Client: The target is tryptophan RNA-binding attenuation protein from Bacillales: MLADPVERAHQKRKVRKVSVTISTDDLELPCPHCNGEKYVILNEEKAACPKCDGRGVILTALGQTLLHFIKKHS

The starting antibody Fv is: VH: QVQLVQSGAEVKKPGASVKVSCKAFGYTFTDYNMHWVRQAPGQGLEWVGWISPNSGYTNYAQKFQGRVTMTRDTSISTAYMELSRLRSDDTAVYYCAREEKYFFYLDIWGQGTMVTVSS VL: DIQMTQSPSSVSASVGDRVTIACRASESVYSKLNWYQQRPGKAPQLLIYAASLLESGVPSRFSGSGSGTDFTLTINSLQPEDFATYYCQQLFSSPSTFGGGTKLEIK

Predicted starting complex, target first:
């Protein structure tokens, strides 16, 4: 089923799309201070890890870049 | 305006202690970790340690373990670094510096406090 | 502990030159590598964070690159105000560590 020759002659060259899937593993890595535990020991008790604020993770380079972009344009 | 203002220059004899203060302005003091960095005359930057003003948690470079104590008073937004058993090679400018939460850099630095240890 | 090795320790260059400063970590710091400029008699100032992101107000002639263990700071078209000492720093893990510094002298 060929298109009309005139229509085919006017068909523009398509730009190739590139799809990128971003997962949370691309944005976060385990906090190196608490090793993902979310806490440290202070005076023999658990306290939220101050490096990651108790989240257990820190941002990857991609995560930091995205946050920078969002804050810049917010 | 966000800034860190440090206490004035100190002259000490070997064996004494010094306590340097760093008062924070213009931000929520307990939200950011505070670092201490020193620089001997003509030398590079040397990390001393950091404190969480929120919890009081501290972490020190091994070189200073046992001689340095970092504290804070959250009611006046002030961090302190005390260095004991001073010796002449502790002569340096001591800086406090704030760690940014997500990007992990020292974004605001105090003006520095010169500590001179001499006989 | 992560040691930071910075080279060269000093460089002398002319206005308009391109200068490259290297920083190597003894183990991966991912992209948690910062560059500071320190003018004589002043506190250090942040130039670049996360290896390659320019701090607000830093001229575009400054650039950073690298990840893992090997990093560079590049100054394109050196200006007289760039006379300073430059430090890299890893702030990935405690203890944080600085490179030894690079003193940039303008001919």
């Amino acid at each position: 089923m060929l298109a009309d020759p005139v229509e085919r002659a006017h068909q523009k060259r398509k730009v190739r799309k590139v799809s990128v899937t971003i997962s949370t593993d691309d944005l976060e890595l385990p906090c190196p201070h608490c090793n993902g535990e979310k806490y440290v020991i202070l005076n023999e008790e658990k306290a939220a890890c101050p490096k990651c604020d108790g989240r257990g993770v820190i941002l990857t380079a991609l995560g930091q870049t995205l946050l920078h972009f969002i804050k810049k344009h917010s | 305006q966000v800034q860190l203002v440090q206490s004035g220059a100190e002259v000490k004899k070997p064996g004494a202690s010094v306590k340097v203060s760093c008062k924070a302005f213009g931000y929520t003091f307990t939200d950011y970790n505070m670092h201490w960095v020193r620089q001997a005359p003509g030398q590079g930057l040397e990390w001393v340690g950091w404190i969480s003003p929120n919890s009081g948690y501290t972490n020190y470079a091994q070189k200073f373990q046992g001689r340095v104590t970092m504290t804070r008073d959250t009611s006046i937004s002030t961090a302190y670094m005390e260095l004991s058993r001073l010796r002449s090679d502790d002569t340096a400018v001591y800086y406090c510096a704030r760690e940014e939460k997500y990007f992990f850099y020292l974004d605001i630095w105090g003006q520095g406090t010169m500590v001179t240890v001499s006989s | 502990d992560i040691q930071m090795t910075q080279s060269p320790s000093s460089v002398s260059a002319s206005v308009g030159d391109r200068v490259t400063i290297a920083c190597r970590a003894s183990e991966s710091v991912y992209s948690k590598l910062n560059w500071y400029q320190q003018r004589p008699g002043k506190a250090p100032q942040l130039l670049i964070y996360a290896a390659s992101l320019l701090e607000s107000g830093v001229p575009s002639r400054f650039s950073g690159s690298g990840s893992g263990t090997d990093f560079t700071l590049t100054i394109n078209s050196l200006q007289p105000e760039d006379f300073a000492t430059y430090y890299c720093q890893q702030l990935f893990s405690s203890p944080s560590t600085f490179g030894g510094g690079t003193k940039l002298e303008i001919k």

Consultant: All structures and binding effects discussed here are computed, not measured.

Client: I number each chain sequentially and mark antibody residues HC or LC, for heavy or light chain; unmarked residues are the target's. HC F103 rests against Q64 and H68. Is the HC F103S variant predicted to bind less well than the starting design?

Consultant: Yes, less well, so the starting design remains the parent, our best so far. Serine makes a backbone hydrogen bond to Q64, but the ring's packing is gone, and HC Y102 lets go of Q64 and L67. This target helix probably needs a large side chain against it.

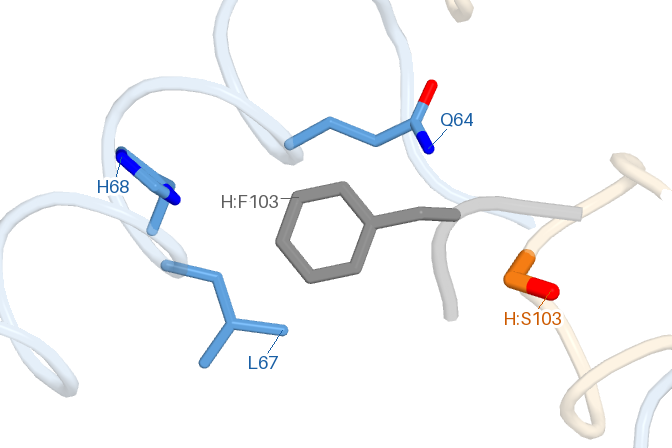
HC F103S near Q64, L67 and H68, with the old side chain gray, the new one orange and target residues blue. These views use one predicted model apiece and draw its polar contacts as dashes; the text counts only contacts that most of the models share.

Client: LC S93 has no consistent contact with the target. How does LC S93K stack up against the parent?

Consultant: Ahead of it on predicted binding, so it becomes the parent. The lysine lies against P32, suggesting that its long hydrocarbon stem reaches a surface that serine cannot.

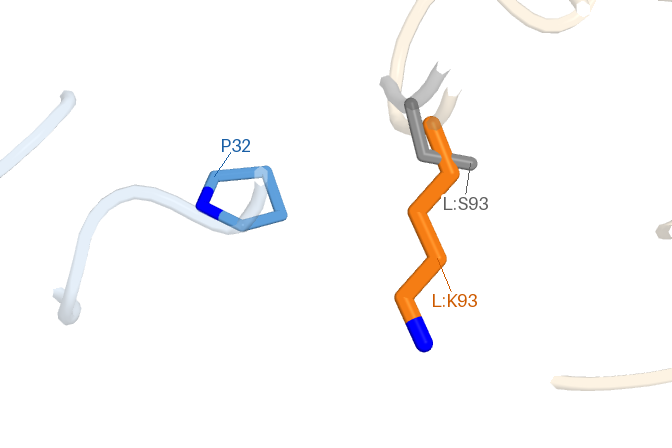
LC S93K beside target P32.

Client: HC F104 sits against K51 and I58, and LC K93 against P32. Can you tell me whether HC F104M + LC K93P is expected to bind less or more avidly than the parent?

Consultant: Far less avidly, and the pair is dropped. No reliable bound arrangement emerges, so I have no new contacts to describe. Proline may distort its loop, but the two effects cannot be separated.

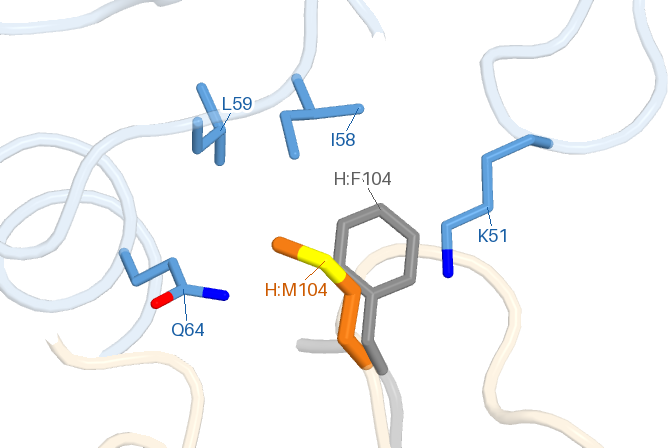
HC F104M, overlaid on the parent's pose, with K51, I58, L59 and Q64.

Client: LC S31 touches A61 and hydrogen-bonds to Q64, while LC L53 leans on H68. Is LC S31R + LC L53M harmful or helpful?

Consultant: Very harmful, the predictions suggest, and the antibody's placement becomes uncertain. Arginine might crowd the helix where serine fits, though methionine could also contribute. The parent stays.

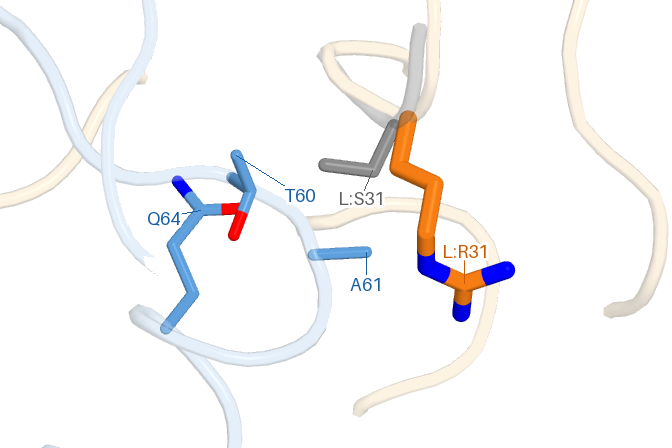
LC S31R, overlaid on the parent's pose, with T60, A61 and Q64.

Client: Back to HC F104, which contacts K51 and I58. Is binding worse or better with HC F104Q?

Consultant: Worse, as modelled, so it is set aside. Glutamine still reaches both residues, but LC S31 loses its bond to Q64 and LC F92 leaves L29. A polar amide is probably a poorer partner for the greasy I58.

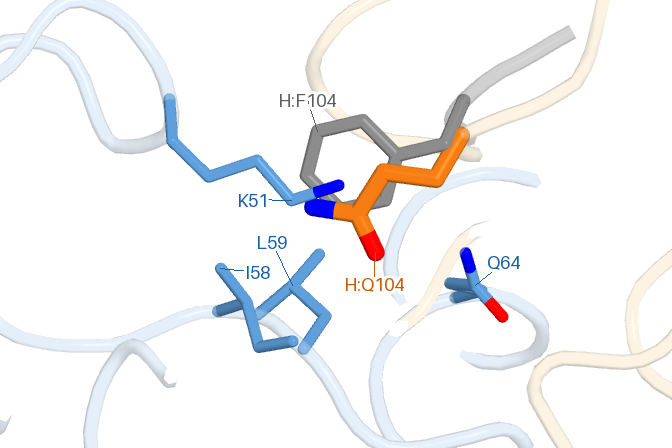
HC F104Q among K51, I58, L59 and Q64.

Client: In this parent, HC F103 covers Q64, L67 and H68. Is HC F103G predicted to bind less well?

Consultant: Yes, far less well, and phenylalanine stays. Glycine offers only a backbone hydrogen bond to Q64, while HC Y102, LC S31 and LC K32 each lose a contact with that residue. As with serine, removing the ring seems to unsettle its neighbors too.

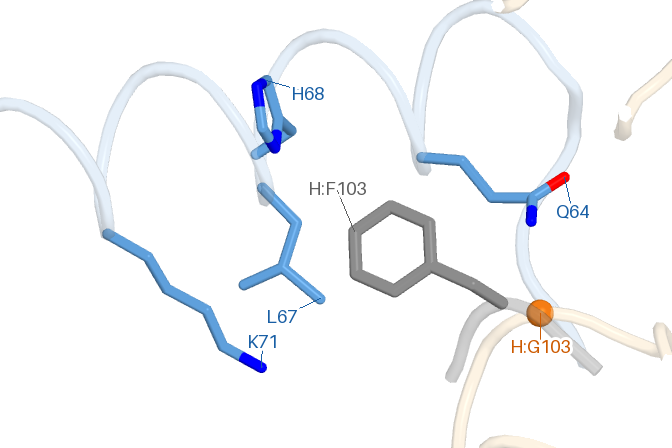
HC F103G facing Q64, L67, H68 and K71.

Client: LC S94 only grazes H33. How does LC S94D compare with the parent?

Consultant: It comes out ahead on computed binding and is carried forward alongside LC K93. Aspartate also just brushes H33, so the contacts do not explain the gain. A longer-range electrostatic effect is possible.

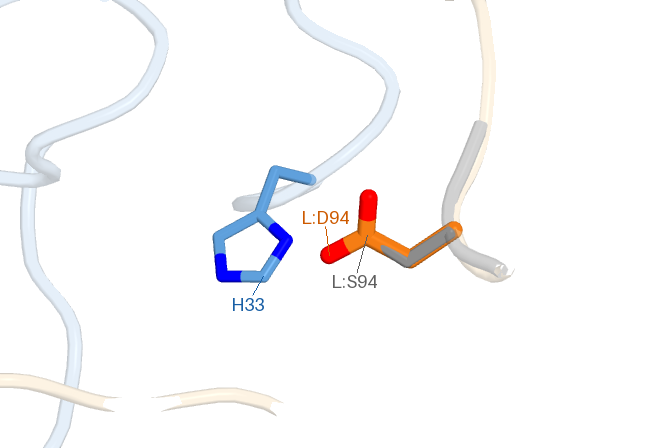
LC S94D near target H33.

Client: LC Y30 rests on L29, and LC S31 contacts A61 and Q64. Would you expect LC Y30R + LC S31R to bind less or more avidly than the parent?

Consultant: Far less avidly in the prediction, with no dependable pose, so neither is kept. Two bulky cations near LC K32 may crowd or repel one another. Both variants containing LC S31R fare badly, but neither isolates it.

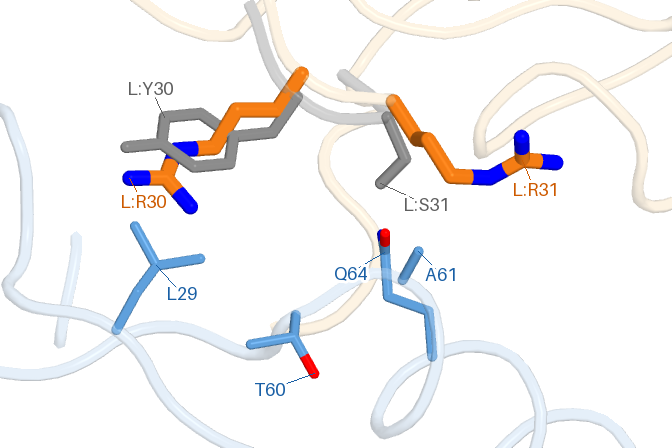
LC Y30R + LC S31R with L29, T60, A61 and Q64.

Client: HC Y57 hydrogen-bonds to H33 and nestles against H33, V40 and P50. Is HC Y57L harmful or helpful?

Consultant: Very harmful to modelled binding, so tyrosine stays. Leucine touches V40, L42 and P50 but gives up H33, and HC F104 and LC L91 lose contacts with K51. Hydrophobic bulk alone seems unable to replace a ring that both packs and bonds.

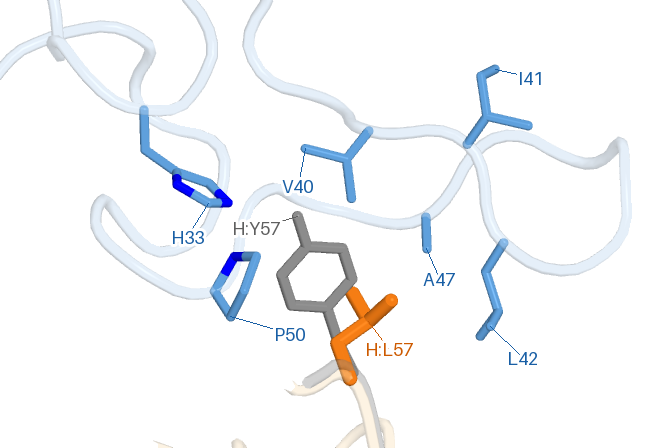
HC Y57L with H33, V40, I41, L42, A47 and P50.

Client: LC F92 lies across L29, P32 and I58. Is binding worse or better with LC F92E?

Consultant: Predicted binding is far worse, and the parent stands. The complex has no trustworthy arrangement to inspect, but those three residues form a nonpolar patch, where burying a carboxylate is likely to be costly.

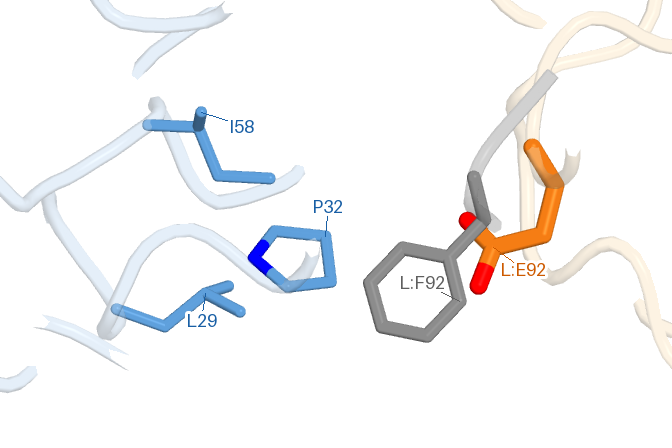
LC F92E with L29, P32 and I58.

Client: HC S52 touches P50. Is HC S52T predicted to bind less well than the parent?

Consultant: No, about as well, and it is not adopted. Threonine keeps the P50 contact. K51 loses its salt bridge with HC E99 but gains packing from HC W50 and a backbone hydrogen bond from LC F92, changes that may cancel out.

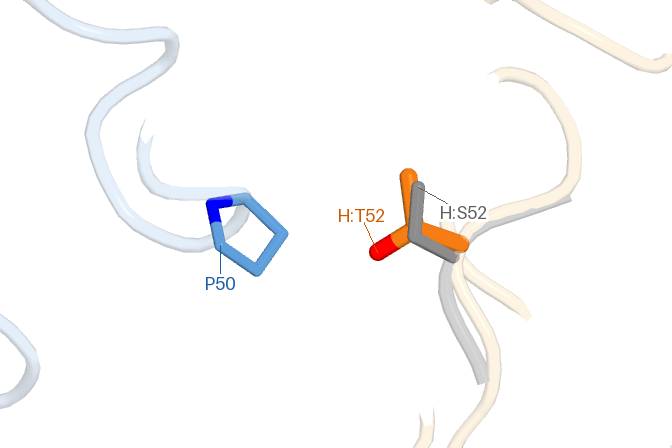
HC S52T beside target P50.

Client: LC Y30 contacts L29. How does LC Y30L stack up against the parent?

Consultant: Roughly level on predicted binding, so the parent is unchanged. Leucine still meets L29, while contacts around K51, Q64 and H68 reshuffle. This position apparently does not require an aromatic ring.

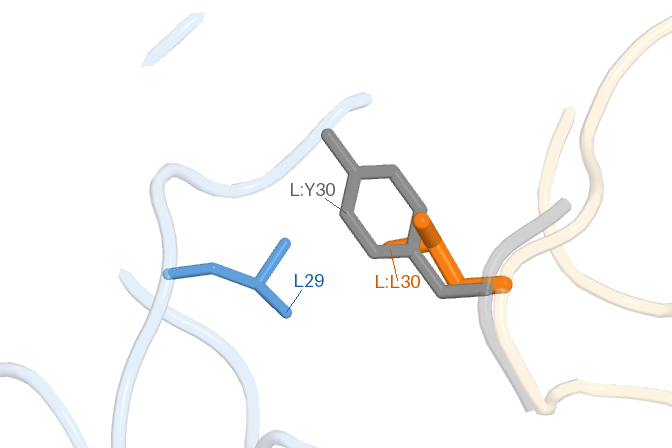
LC Y30L beside target L29.

Client: With HC F104 against K51 and I58, and LC Y30 against L29, is HC F104M + LC Y30E expected to bind less or more avidly?

Consultant: More avidly, and both replacements enter the parent. Methionine keeps I58 but not K51. Glutamate trades L29 for T60 and a hydrogen bond to the A61 backbone, while LC S31 releases A61 and Q64. A carboxylate may suit the start of that helix, where backbone NH groups are often free, and methionine preserves a nonpolar partner for I58. Neither can take the credit alone.

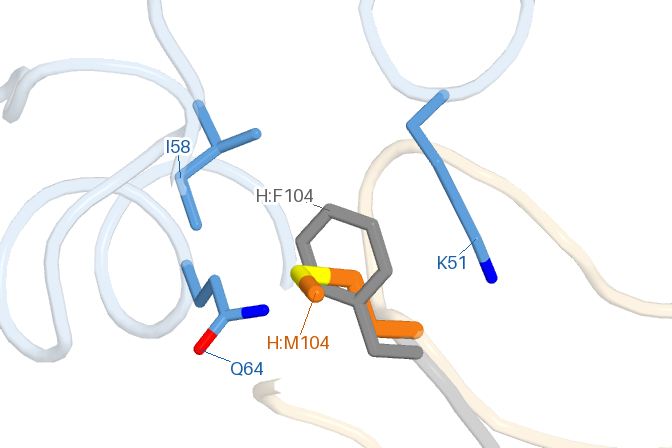
HC F104M with K51, I58 and Q64.

Client: The framework residue LC Y49 hydrogen-bonds to H68, and LC D94 skims H33 and K51. Is LC Y49R + LC D94M harmful or helpful?

Consultant: Very harmful, by prediction, and both are discarded. Arginine bonds to Q64 instead, and methionine only brushes K51. HC N33 and HC S52 lose P50, and HC Y57 loses V40, suggesting that the whole antibody shifts. Either replacement could be responsible.

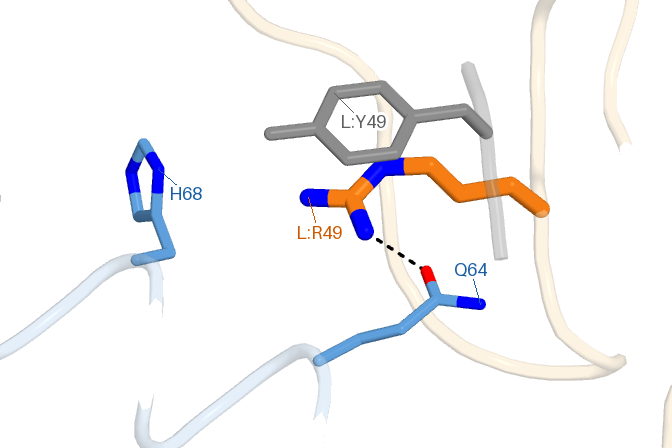
LC Y49R with Q64 and H68.

Client: LC F92 still covers L29, P32 and I58. In the present parent, is binding worse or better with LC F92E?

Consultant: Again far worse, as computed, so the ring stays. This time glutamate sits against P32 and I58 but misses L29, and LC K32 loses its hydrogen bond to Q64. That supports the idea that this patch tolerates a buried charge poorly.

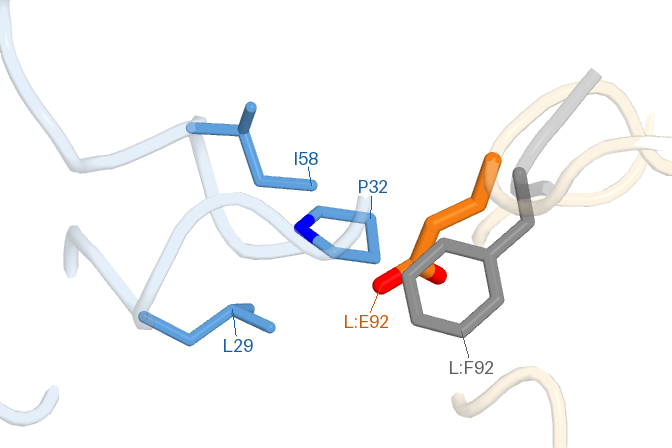
LC F92E against L29, P32 and I58.

Client: HC S55 makes glancing contact with L42, and LC L53 rests on H68. Is HC S55G + LC L53D predicted to bind less well than the parent?

Consultant: Yes, far less well, so neither goes forward. Glycine has no lasting contact, and aspartate exchanges H68 packing for a hydrogen bond to T65. HC N33 and HC S52 lose P50, and HC Y102 loses L59. A looser HC loop, lost nonpolar cover on H68, or both could account for it.

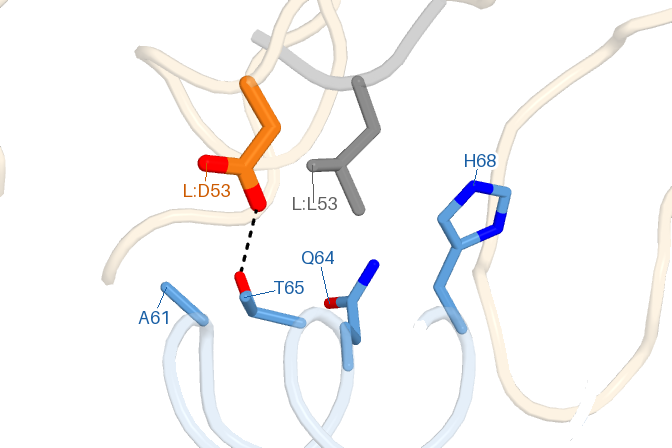
LC L53D with A61, Q64, T65 and H68.

Client: LC K32 hydrogen-bonds to the L59 backbone and to Q64, which it also lies against. How does LC K32E compare with the parent?

Consultant: Far behind on predicted binding, so lysine is retained. Glutamate touches I58 but makes neither bond. HC Y102 and HC F103 also lose their backbone bonds to Q64 and find other contacts. Lysine can donate hydrogen bonds where a carboxylate cannot, which probably helps organize this region.

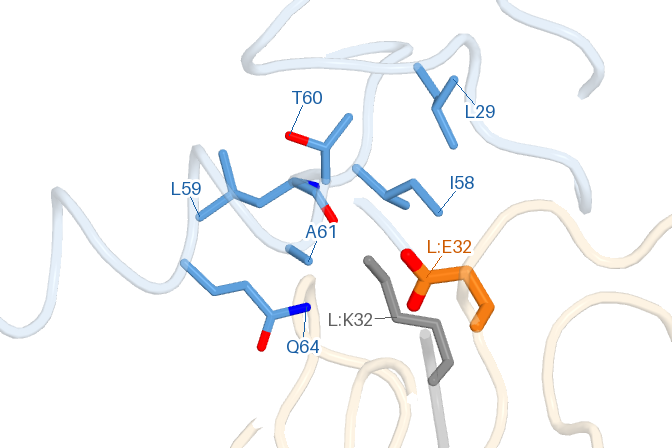
LC K32E with L29, I58, L59, T60, A61 and Q64.

Client: LC L54 scarcely reaches H68. Is LC L54Y harmful or helpful?

Consultant: Neither, apparently: predicted binding is about the same, and the parent stays. Tyrosine makes equally marginal contact with H68, although LC L53 now touches Q64. The position seems too peripheral for the extra bulk to matter.

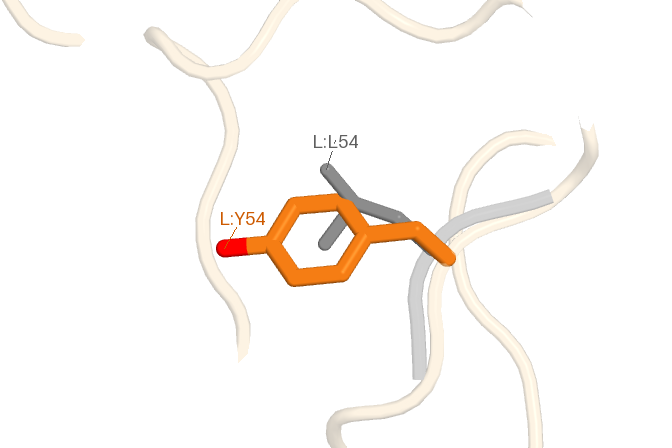
LC L54Y, with no target residue near enough to be drawn.

Client: Which design is best overall?

Consultant: The one with HC F104M + LC Y30E + LC S93K + LC S94D. It is predicted to bind far better than the start, with a confidently modelled interface. Its sequence is: VH: QVQLVQSGAEVKKPGASVKVSCKAFGYTFTDYNMHWVRQAPGQGLEWVGWISPNSGYTNYAQKFQGRVTMTRDTSISTAYMELSRLRSDDTAVYYCAREEKYFMYLDIWGQGTMVTVSS VL: DIQMTQSPSSVSASVGDRVTIACRASESVESKLNWYQQRPGKAPQLLIYAASLLESGVPSRFSGSGSGTDFTLTINSLQPEDFATYYCQQLFKDPSTFGGGTKLEIK

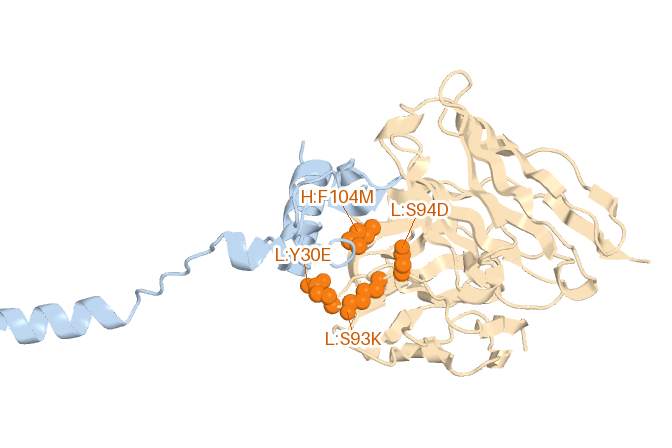
The whole final complex, with the target pale blue, the antibody pale orange and side chains that differ from the start as orange spheres.

Client: What does this target want from a binder?

Consultant: The predictions favor three aromatic anchors: HC F103 along the helix at Q64, L67, H68 and K71; LC F92 on the nonpolar patch of L29, P32 and I58; and HC Y57 against V40 and P50, hydrogen-bonded to H33. They also favor a hydrogen-bond donor, LC K32, facing Q64 and the L59 backbone, and a nonpolar side chain at HC 104 against I58.

Around these, HC N33, HC W50 and HC S52 hold P50, HC Y102 spans R55, L59 and L67, and HC E99 and HC K101 form salt bridges with K51 and D53, respectively. Lysine at LC 93 and aspartate at LC 94 each improve predicted binding, whereas glutamate at LC 30 is supported only together with HC M104.

The predictions argue against shrinking HC 103, putting leucine at HC 57 or glutamine at HC 104, and placing glutamate at LC 92 or LC 32. Arginine at LC 31 or LC 49, proline at LC 93 and aspartate at LC 53 are also suspect, though each appears only in a pair.